The target is the NifU-like N terminal domain-containing protein from Halomonas.

Target sequence: MTRPEALTRTLRLPDCLERGLRTRRAPPLPHLGEWVEMPQGLRARFSVAIRDDALADVRFEATPCATLVAYCQALAEHETERPLHATPGLDAKGLANLLHGVPPIRQGRAILAVAALRAALKMTTKEPSP

Starting nanobody (VHH), numbered sequentially along the chain: QLQLVETGGGLVKPGGSLRLSCVVSGFSISNLAMAWVRQAPGKELEWVSTIDVEYMLLYYEDSVRGRFTISTDNAKNTLYLQMSSLKPEDTAVYYCARANPEHPRNIGLFGPWGQGTQVTVSS

A model of the two together, with the target as the first chain:
Amino acid sequence: MTRPEALTRTLRLPDCLERGLRTRRAPPLPHLGEWVEMPQGLRARFSVAIRDDALADVRFEATPCATLVAYCQALAEHETERPLHATPGLDAKGLANLLHGVPPIRQGRAILAVAALRAALKMTTKEPSP
Amino acid sequence: QLQLVETGGGLVKPGGSLRLSCVVSGFSISNLAMAWVRQAPGKELEWVSTIDVEYMLLYYEDSVRGRFTISTDNAKNTLYLQMSSLKPEDTAVYYCARANPEHPRNIGLFGPWGQGTQVTVSS
């Protein structure tokens, strides 16, 4: 059992950006979400793999904007291993608070990252019912 | 008194451009999601694009991505669809509607709707 969320460390923008630039080109996972965009050409798409009702892996593709890549990477790392039904997913405010070093004017890009992940999560529930 | 009125349709040659407008009255589009949906002759309704106006999140059907741009002018309470690089398969009646921001492409959850404007792409 990890410590309560309030004791979780914040992440720094340069570290998340560095990891995100390496991982954003990985092949998509089976549950592929739709592209979600903002004006000025910003866009992101997540994909996920599910195991034992938890996120086994979380990947993304995004416009190579430093802030957006960093948010997507921080979100992917936070959400990997999360039990889908036992814990709530991170929201945009939580993501903006988690990632240190983003100027307030650019923190709205956390909204794009979270929306793109949620779109991928909806694909995990689109199985035809009997 | 809720009313959505689409304009800007017409006849255009392949490769051409059109800008559709949807003027909304009876409610503010600010903080809502709005969408364009089209119906080609003999086909079912096809979702085209959604904008979550509150957060400026944009969603596009794959066949129009890169060619169509959804936008709003909140001061005029108007939704737009800028269409470029038009193809014959874009021929349809185009409707605007209020969308659901939690399910931006689920047309079954949309409403109220406009009456539509005809777009015809032909040589």

All structures and outcomes here come from computational prediction, not measurement.

## Variant 1: H103Y

In a word, predicted binding with H103Y is better. In the binder's CDR3, His103 only grazes the target's Lys122, whereas tyrosine lies against Lys122, Glu127 and Pro128. The binder's Asn106 also gains a hydrogen bond to the Pro128 backbone. The larger ring probably spans this helix and loop more fully. This variant becomes the template, the best design so far and the base for further mutations.

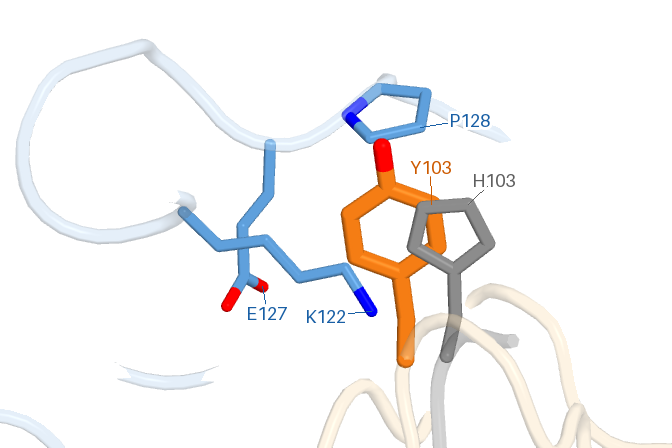
H103Y with target Lys122, Glu127 and Pro128, showing the old side chain in gray, the new one in orange and target residues in blue. Here and below, any dashes link polar atoms that lie close in one sampled model; a bond that most other predictions lack is treated as absent in the text.

## Variant 2: R105S

For R105S, the prediction is weaker binding than the template's. Arg105 in CDR3 forms a salt bridge with the target's Glu34, which the short, uncharged serine hardly reaches. The binder's Tyr103 also loses its packing against target Pro128. The template keeps arginine.

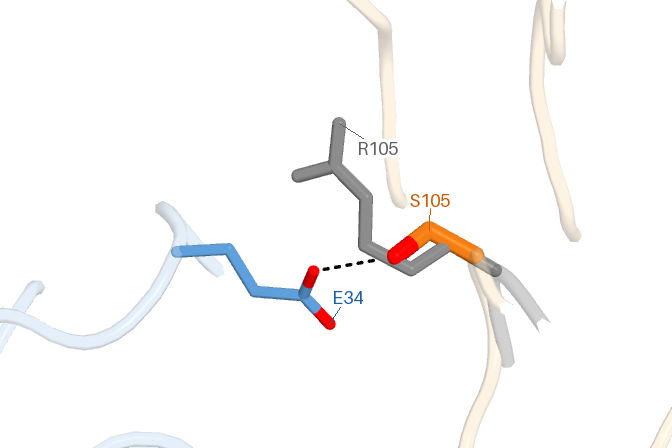
R105S beside target Glu34.

## Variant 3: L109N

Consider L109N, which is predicted to hurt binding. Leu109 in CDR3 only brushes the target's Pro128 and Pro130, and asparagine keeps just the faint Pro130 contact. The cost may be indirect, since the binder's Asn106 loses its hydrogen bond to the Pro128 backbone. Leucine stays.

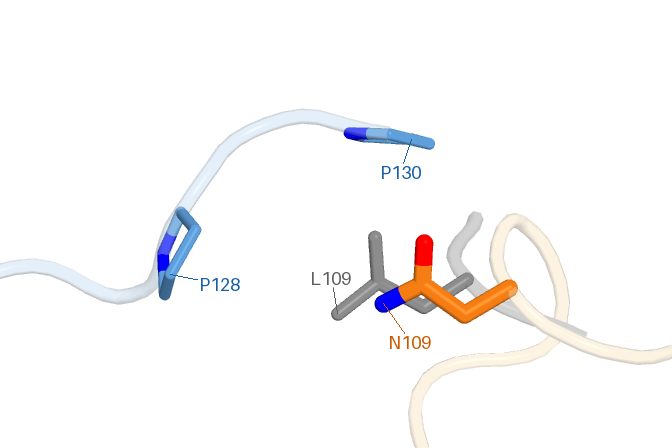
L109N beside target Pro128 and Pro130.

## Variant 4: L57Y

In short, predicted binding with L57Y is far worse. Leu57 in CDR2 sits in a hydrophobic patch formed by the target's strand residues Val36 and Met38 and helix residues Ile111, Leu112 and Ala115. Tyrosine may be too bulky for this space, but the variant cannot be placed reliably, so its contacts are unknown. The mutation is dropped.

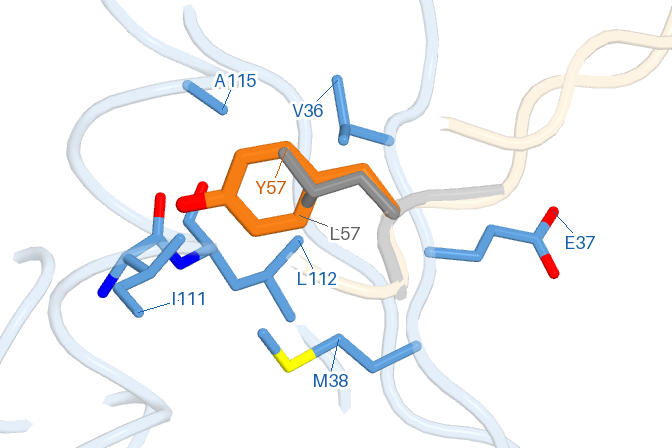
L57Y laid onto the template's pose, with target Val36, Glu37, Met38, Ile111, Leu112 and Ala115.

## Variant 5: E102D

With E102D, modelled binding is about unchanged from the template. Glu102 in CDR3 makes a backbone hydrogen bond and a salt bridge with the target's Lys122. The shorter aspartate keeps only the hydrogen bond, which suggests that this salt bridge adds little. The template retains glutamate.

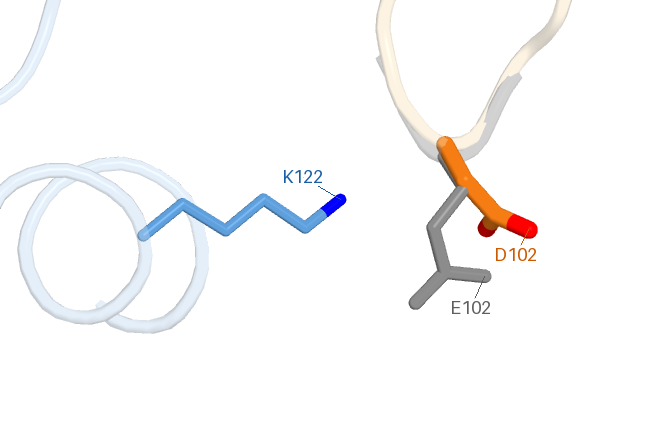
E102D beside target Lys122.

## Variant 6: L58R

Take L58R, which is expected to hurt binding badly. Leu58 in CDR2 makes a backbone-to-backbone hydrogen bond with the target's Glu37 and rests against Glu37, Met38 and Pro39. The arginine variant yields no dependable pose. A long, charged side chain seems to suit this strand poorly, despite the nearby glutamate. Leucine is kept.

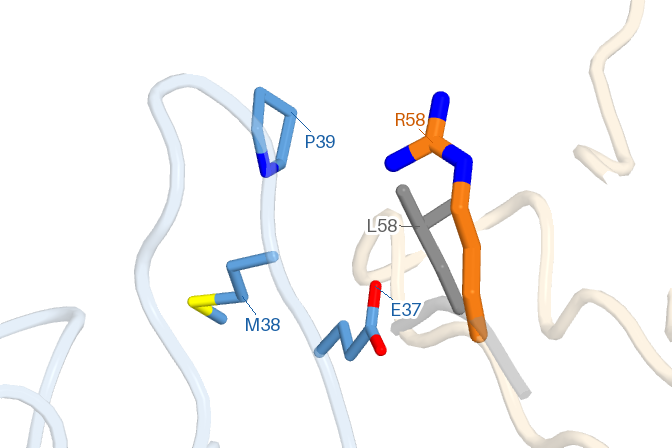
L58R with target Glu37, Met38 and Pro39.

## Variant 7: Y103E

Put briefly, the prediction for Y103E is far worse. Tyrosine's packing against the target's Lys122, Glu127 and Pro128 shrinks to a glancing contact with Lys122, and the binder's Asn106 loses its hydrogen bond to Pro128. Glutamate could in principle pair with the lysine, but the ring's broad surface appears to matter more. Tyr103 stays.

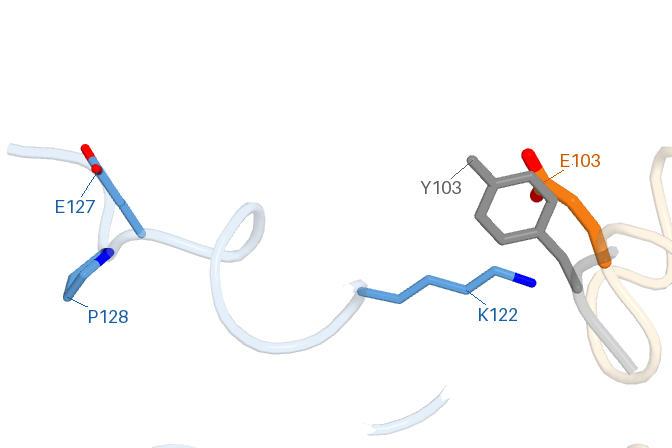
Y103E with target Lys122, Glu127 and Pro128.

## Variant 8: P104Y

For P104Y, computed binding improves on the template. Pro104 in CDR3 scarcely meets the target's Glu34, while tyrosine hydrogen-bonds to it and packs against both Glu34 and Ala119. A ring tipped with a hydroxyl plausibly suits this mix of polar and nonpolar surface.

Elsewhere in the binder, Arg105 gains packing against Glu34 as Tyr59 loses it, and Arg65 is no longer near the like charge of target Arg43. These shifts may contribute too. This variant becomes the template.

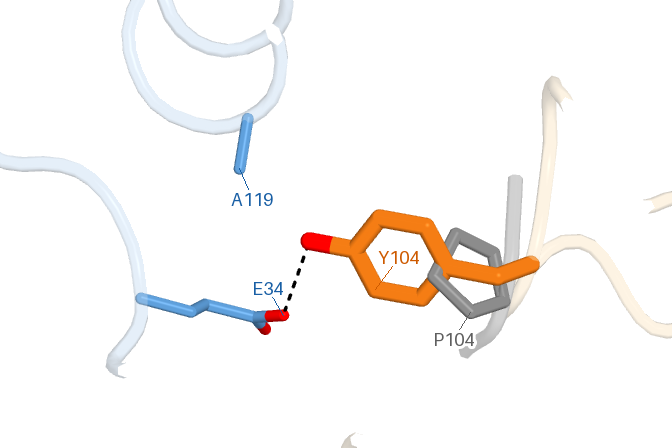
P104Y with target Glu34 and Ala119.

## Variant 9: Y103D

Consider Y103D, which sharply reduces predicted binding. Like glutamate, aspartate gives up the ring's packing against the target's Lys122, Glu127 and Pro128 and merely grazes the lysine. The binder's Asn106 also loses the hydrogen bond it makes to Glu127 in this template. Lost surface is the likely cause for both acids, perhaps compounded by repulsion from Glu127. Tyrosine is retained.

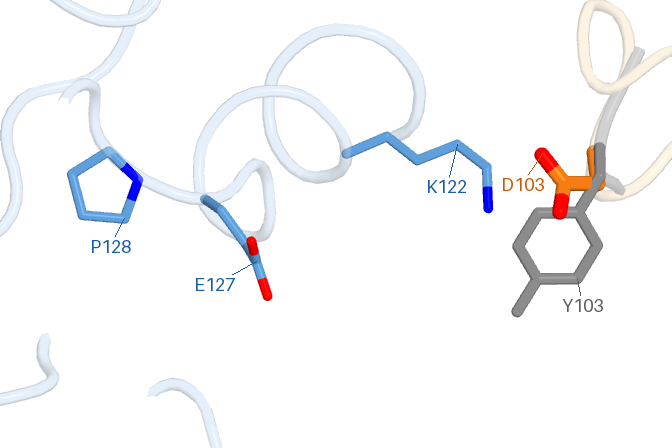
Y103D with target Lys122, Glu127 and Pro128.

## Variant 10: L57V

In a word, modelled binding with L57V is worse. Valine is hydrophobic but shorter than leucine. Close packing gives way to light contact with the target's Val36, Glu37, Met38, Ile111 and Ala115, and Leu112 is out of reach. Together with L57Y, this suggests that the patch selects for size and shape as well as hydrophobicity. Leu57 stays.

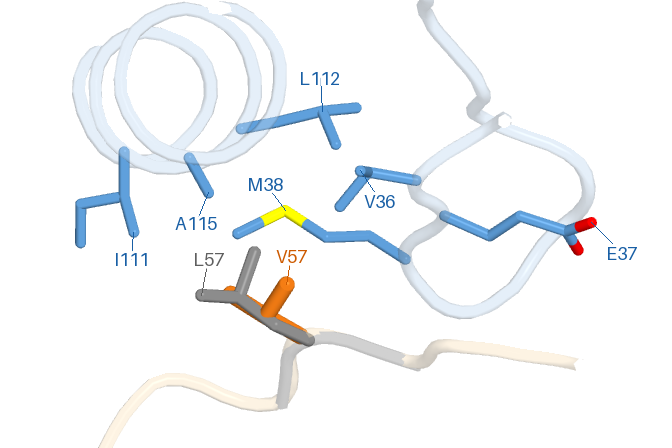
L57V with target Val36, Glu37, Met38, Ile111, Leu112 and Ala115.

## Variant 11: E102D

For E102D, now on the template carrying Tyr104, predicted binding is essentially unchanged. Glutamate and aspartate both make the backbone hydrogen bond to the target's Lys122, and neither forms a salt bridge here. A backbone contact presumably depends little on side-chain length. The mutation is not carried forward.

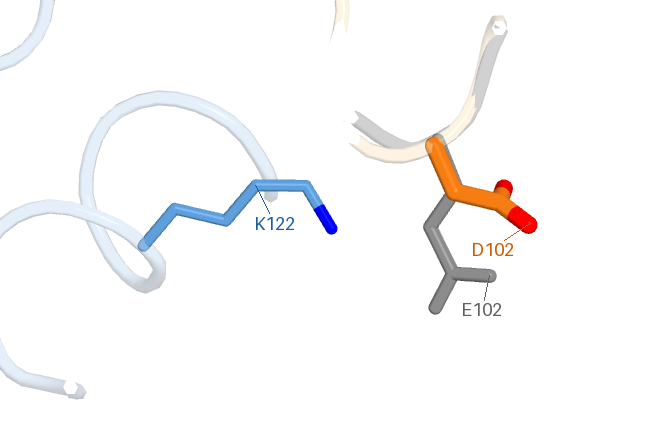
E102D with target Lys122.

## Variant 12: L58K

Take L58K, which is predicted to hurt binding severely. Lysine preserves the backbone hydrogen bond with the target's Glu37 but loses leucine's packing along Glu37, Met38 and Pro39. A new contact between the binder's Trp47 and target Glu34 does not compensate. Read alongside L58R, this implies that the position needs nonpolar packing in addition to backbone pairing. The template keeps leucine.

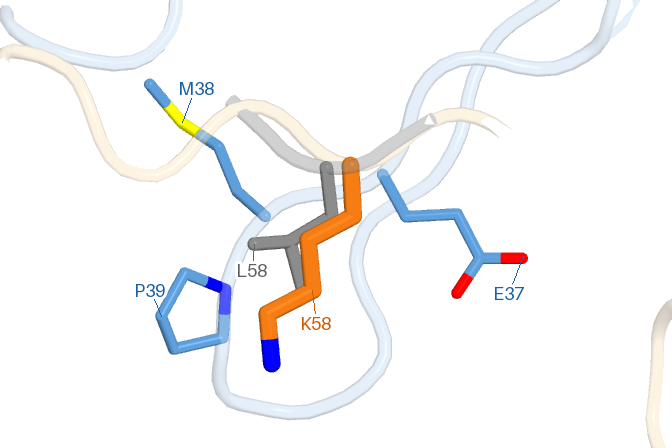
L58K with target Glu37, Met38 and Pro39.

## Variant 13: G108R

Summed up, expected binding with G108R is better. Gly108 in CDR3 has no side chain and makes only marginal contact with the target's Pro130, whereas arginine packs against it. No salt bridge appears, so the gain may come from the added contact with the proline. This variant becomes the template.

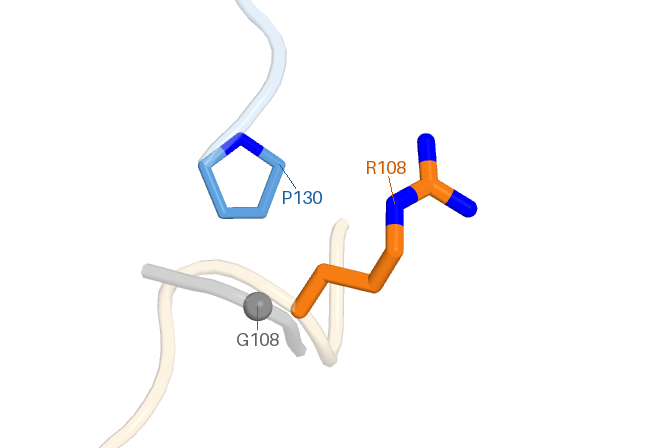
G108R beside target Pro130.

## Variant 14: R105E

With R105E, computed binding falls far below the template's. Arg105 both packs against the target's Glu34 and forms a salt bridge with it. Glutamate would bring two negative charges together, although repulsion remains an inference because the variant's placement is uncertain. As with R105S, the result points to a need for positive charge here. Arginine stays.

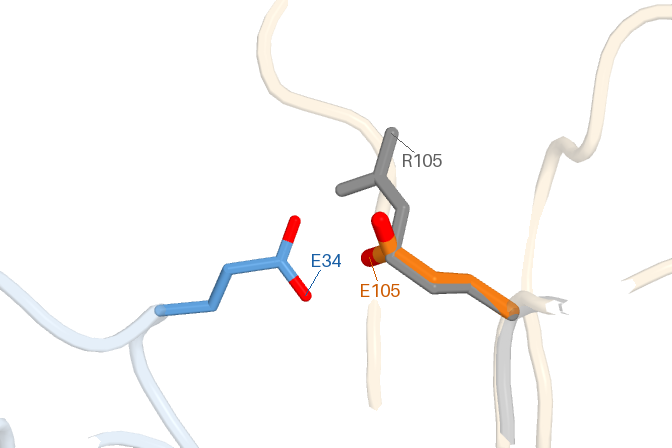
R105E laid onto the template's pose, with target Glu34.

## Variant 15: R108Q

Consider R108Q, which weakens predicted binding. Glutamine rests against the target's Pro130 as arginine does, so the contacts do not explain the difference. Arginine's length or charge may matter, and the template keeps it.

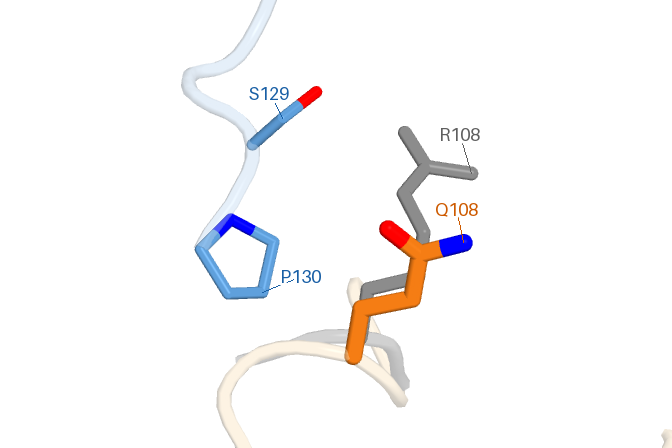
R108Q with target Ser129 and Pro130.

## Variant 16: L109I

In a word, the predicted effect of L109I is neutral. Leucine skims the target's Pro128, while isoleucine packs against Pro130 instead, with no clear benefit. Given the loss with asparagine, the position may prefer a hydrophobic residue without being strict about its shape. Leu109 remains.

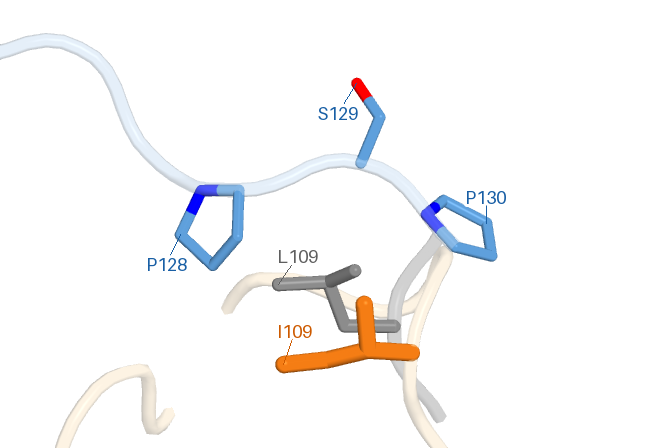
L109I with target Pro128, Ser129 and Pro130.

## Final design and target preferences

The best design carries H103Y, P104Y and G108R, all in CDR3. It is predicted to bind far better than the starting nanobody, and its interface is modelled with confidence.

Final sequence: QLQLVETGGGLVKPGGSLRLSCVVSGFSISNLAMAWVRQAPGKELEWVSTIDVEYMLLYYEDSVRGRFTISTDNAKNTLYLQMSSLKPEDTAVYYCARANPEYYRNIRLFGPWGQGTQVTVSS

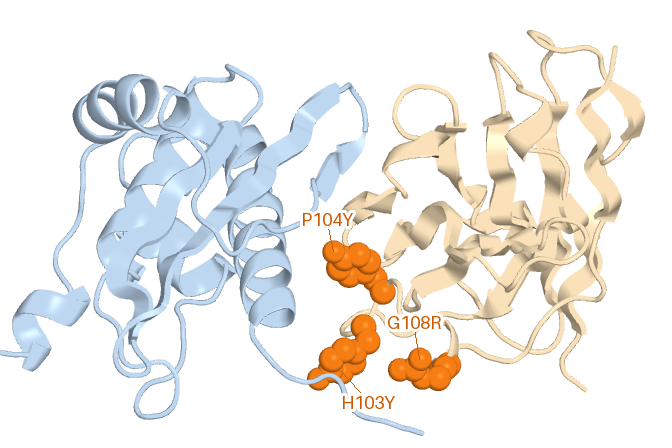
The whole final complex, with the target in pale blue, the binder in pale orange and the side chains changed by H103Y, P104Y and G108R as orange spheres.

The predictions favor a closely fitted hydrophobic anchor in CDR2. Leucine at binder position 57 fills the patch between the target's strand and helix, and leucine at 58 combines packing with a backbone hydrogen bond to target Glu37. Surrounding contacts, including the salt bridge from framework Arg65 to Glu37, persist but are untested by mutation.

In CDR3, they favor tyrosine at 103 against target Lys122, Glu127 and Pro128, and tyrosine at 104 against target Glu34 and Ala119. Arginine is preferred at 105, where it pairs with Glu34, and at 108, where it lies against target Pro130. Binder position 102 accepts either acid, and 109 accepts leucine or isoleucine.

The changes to avoid most, by predicted binding, are tyrosine at 57, a positive charge at 58 and an acid at 103 or 105. Valine at 57, serine at 105, glutamine at 108 and asparagine at 109 carry smaller but clear predicted costs.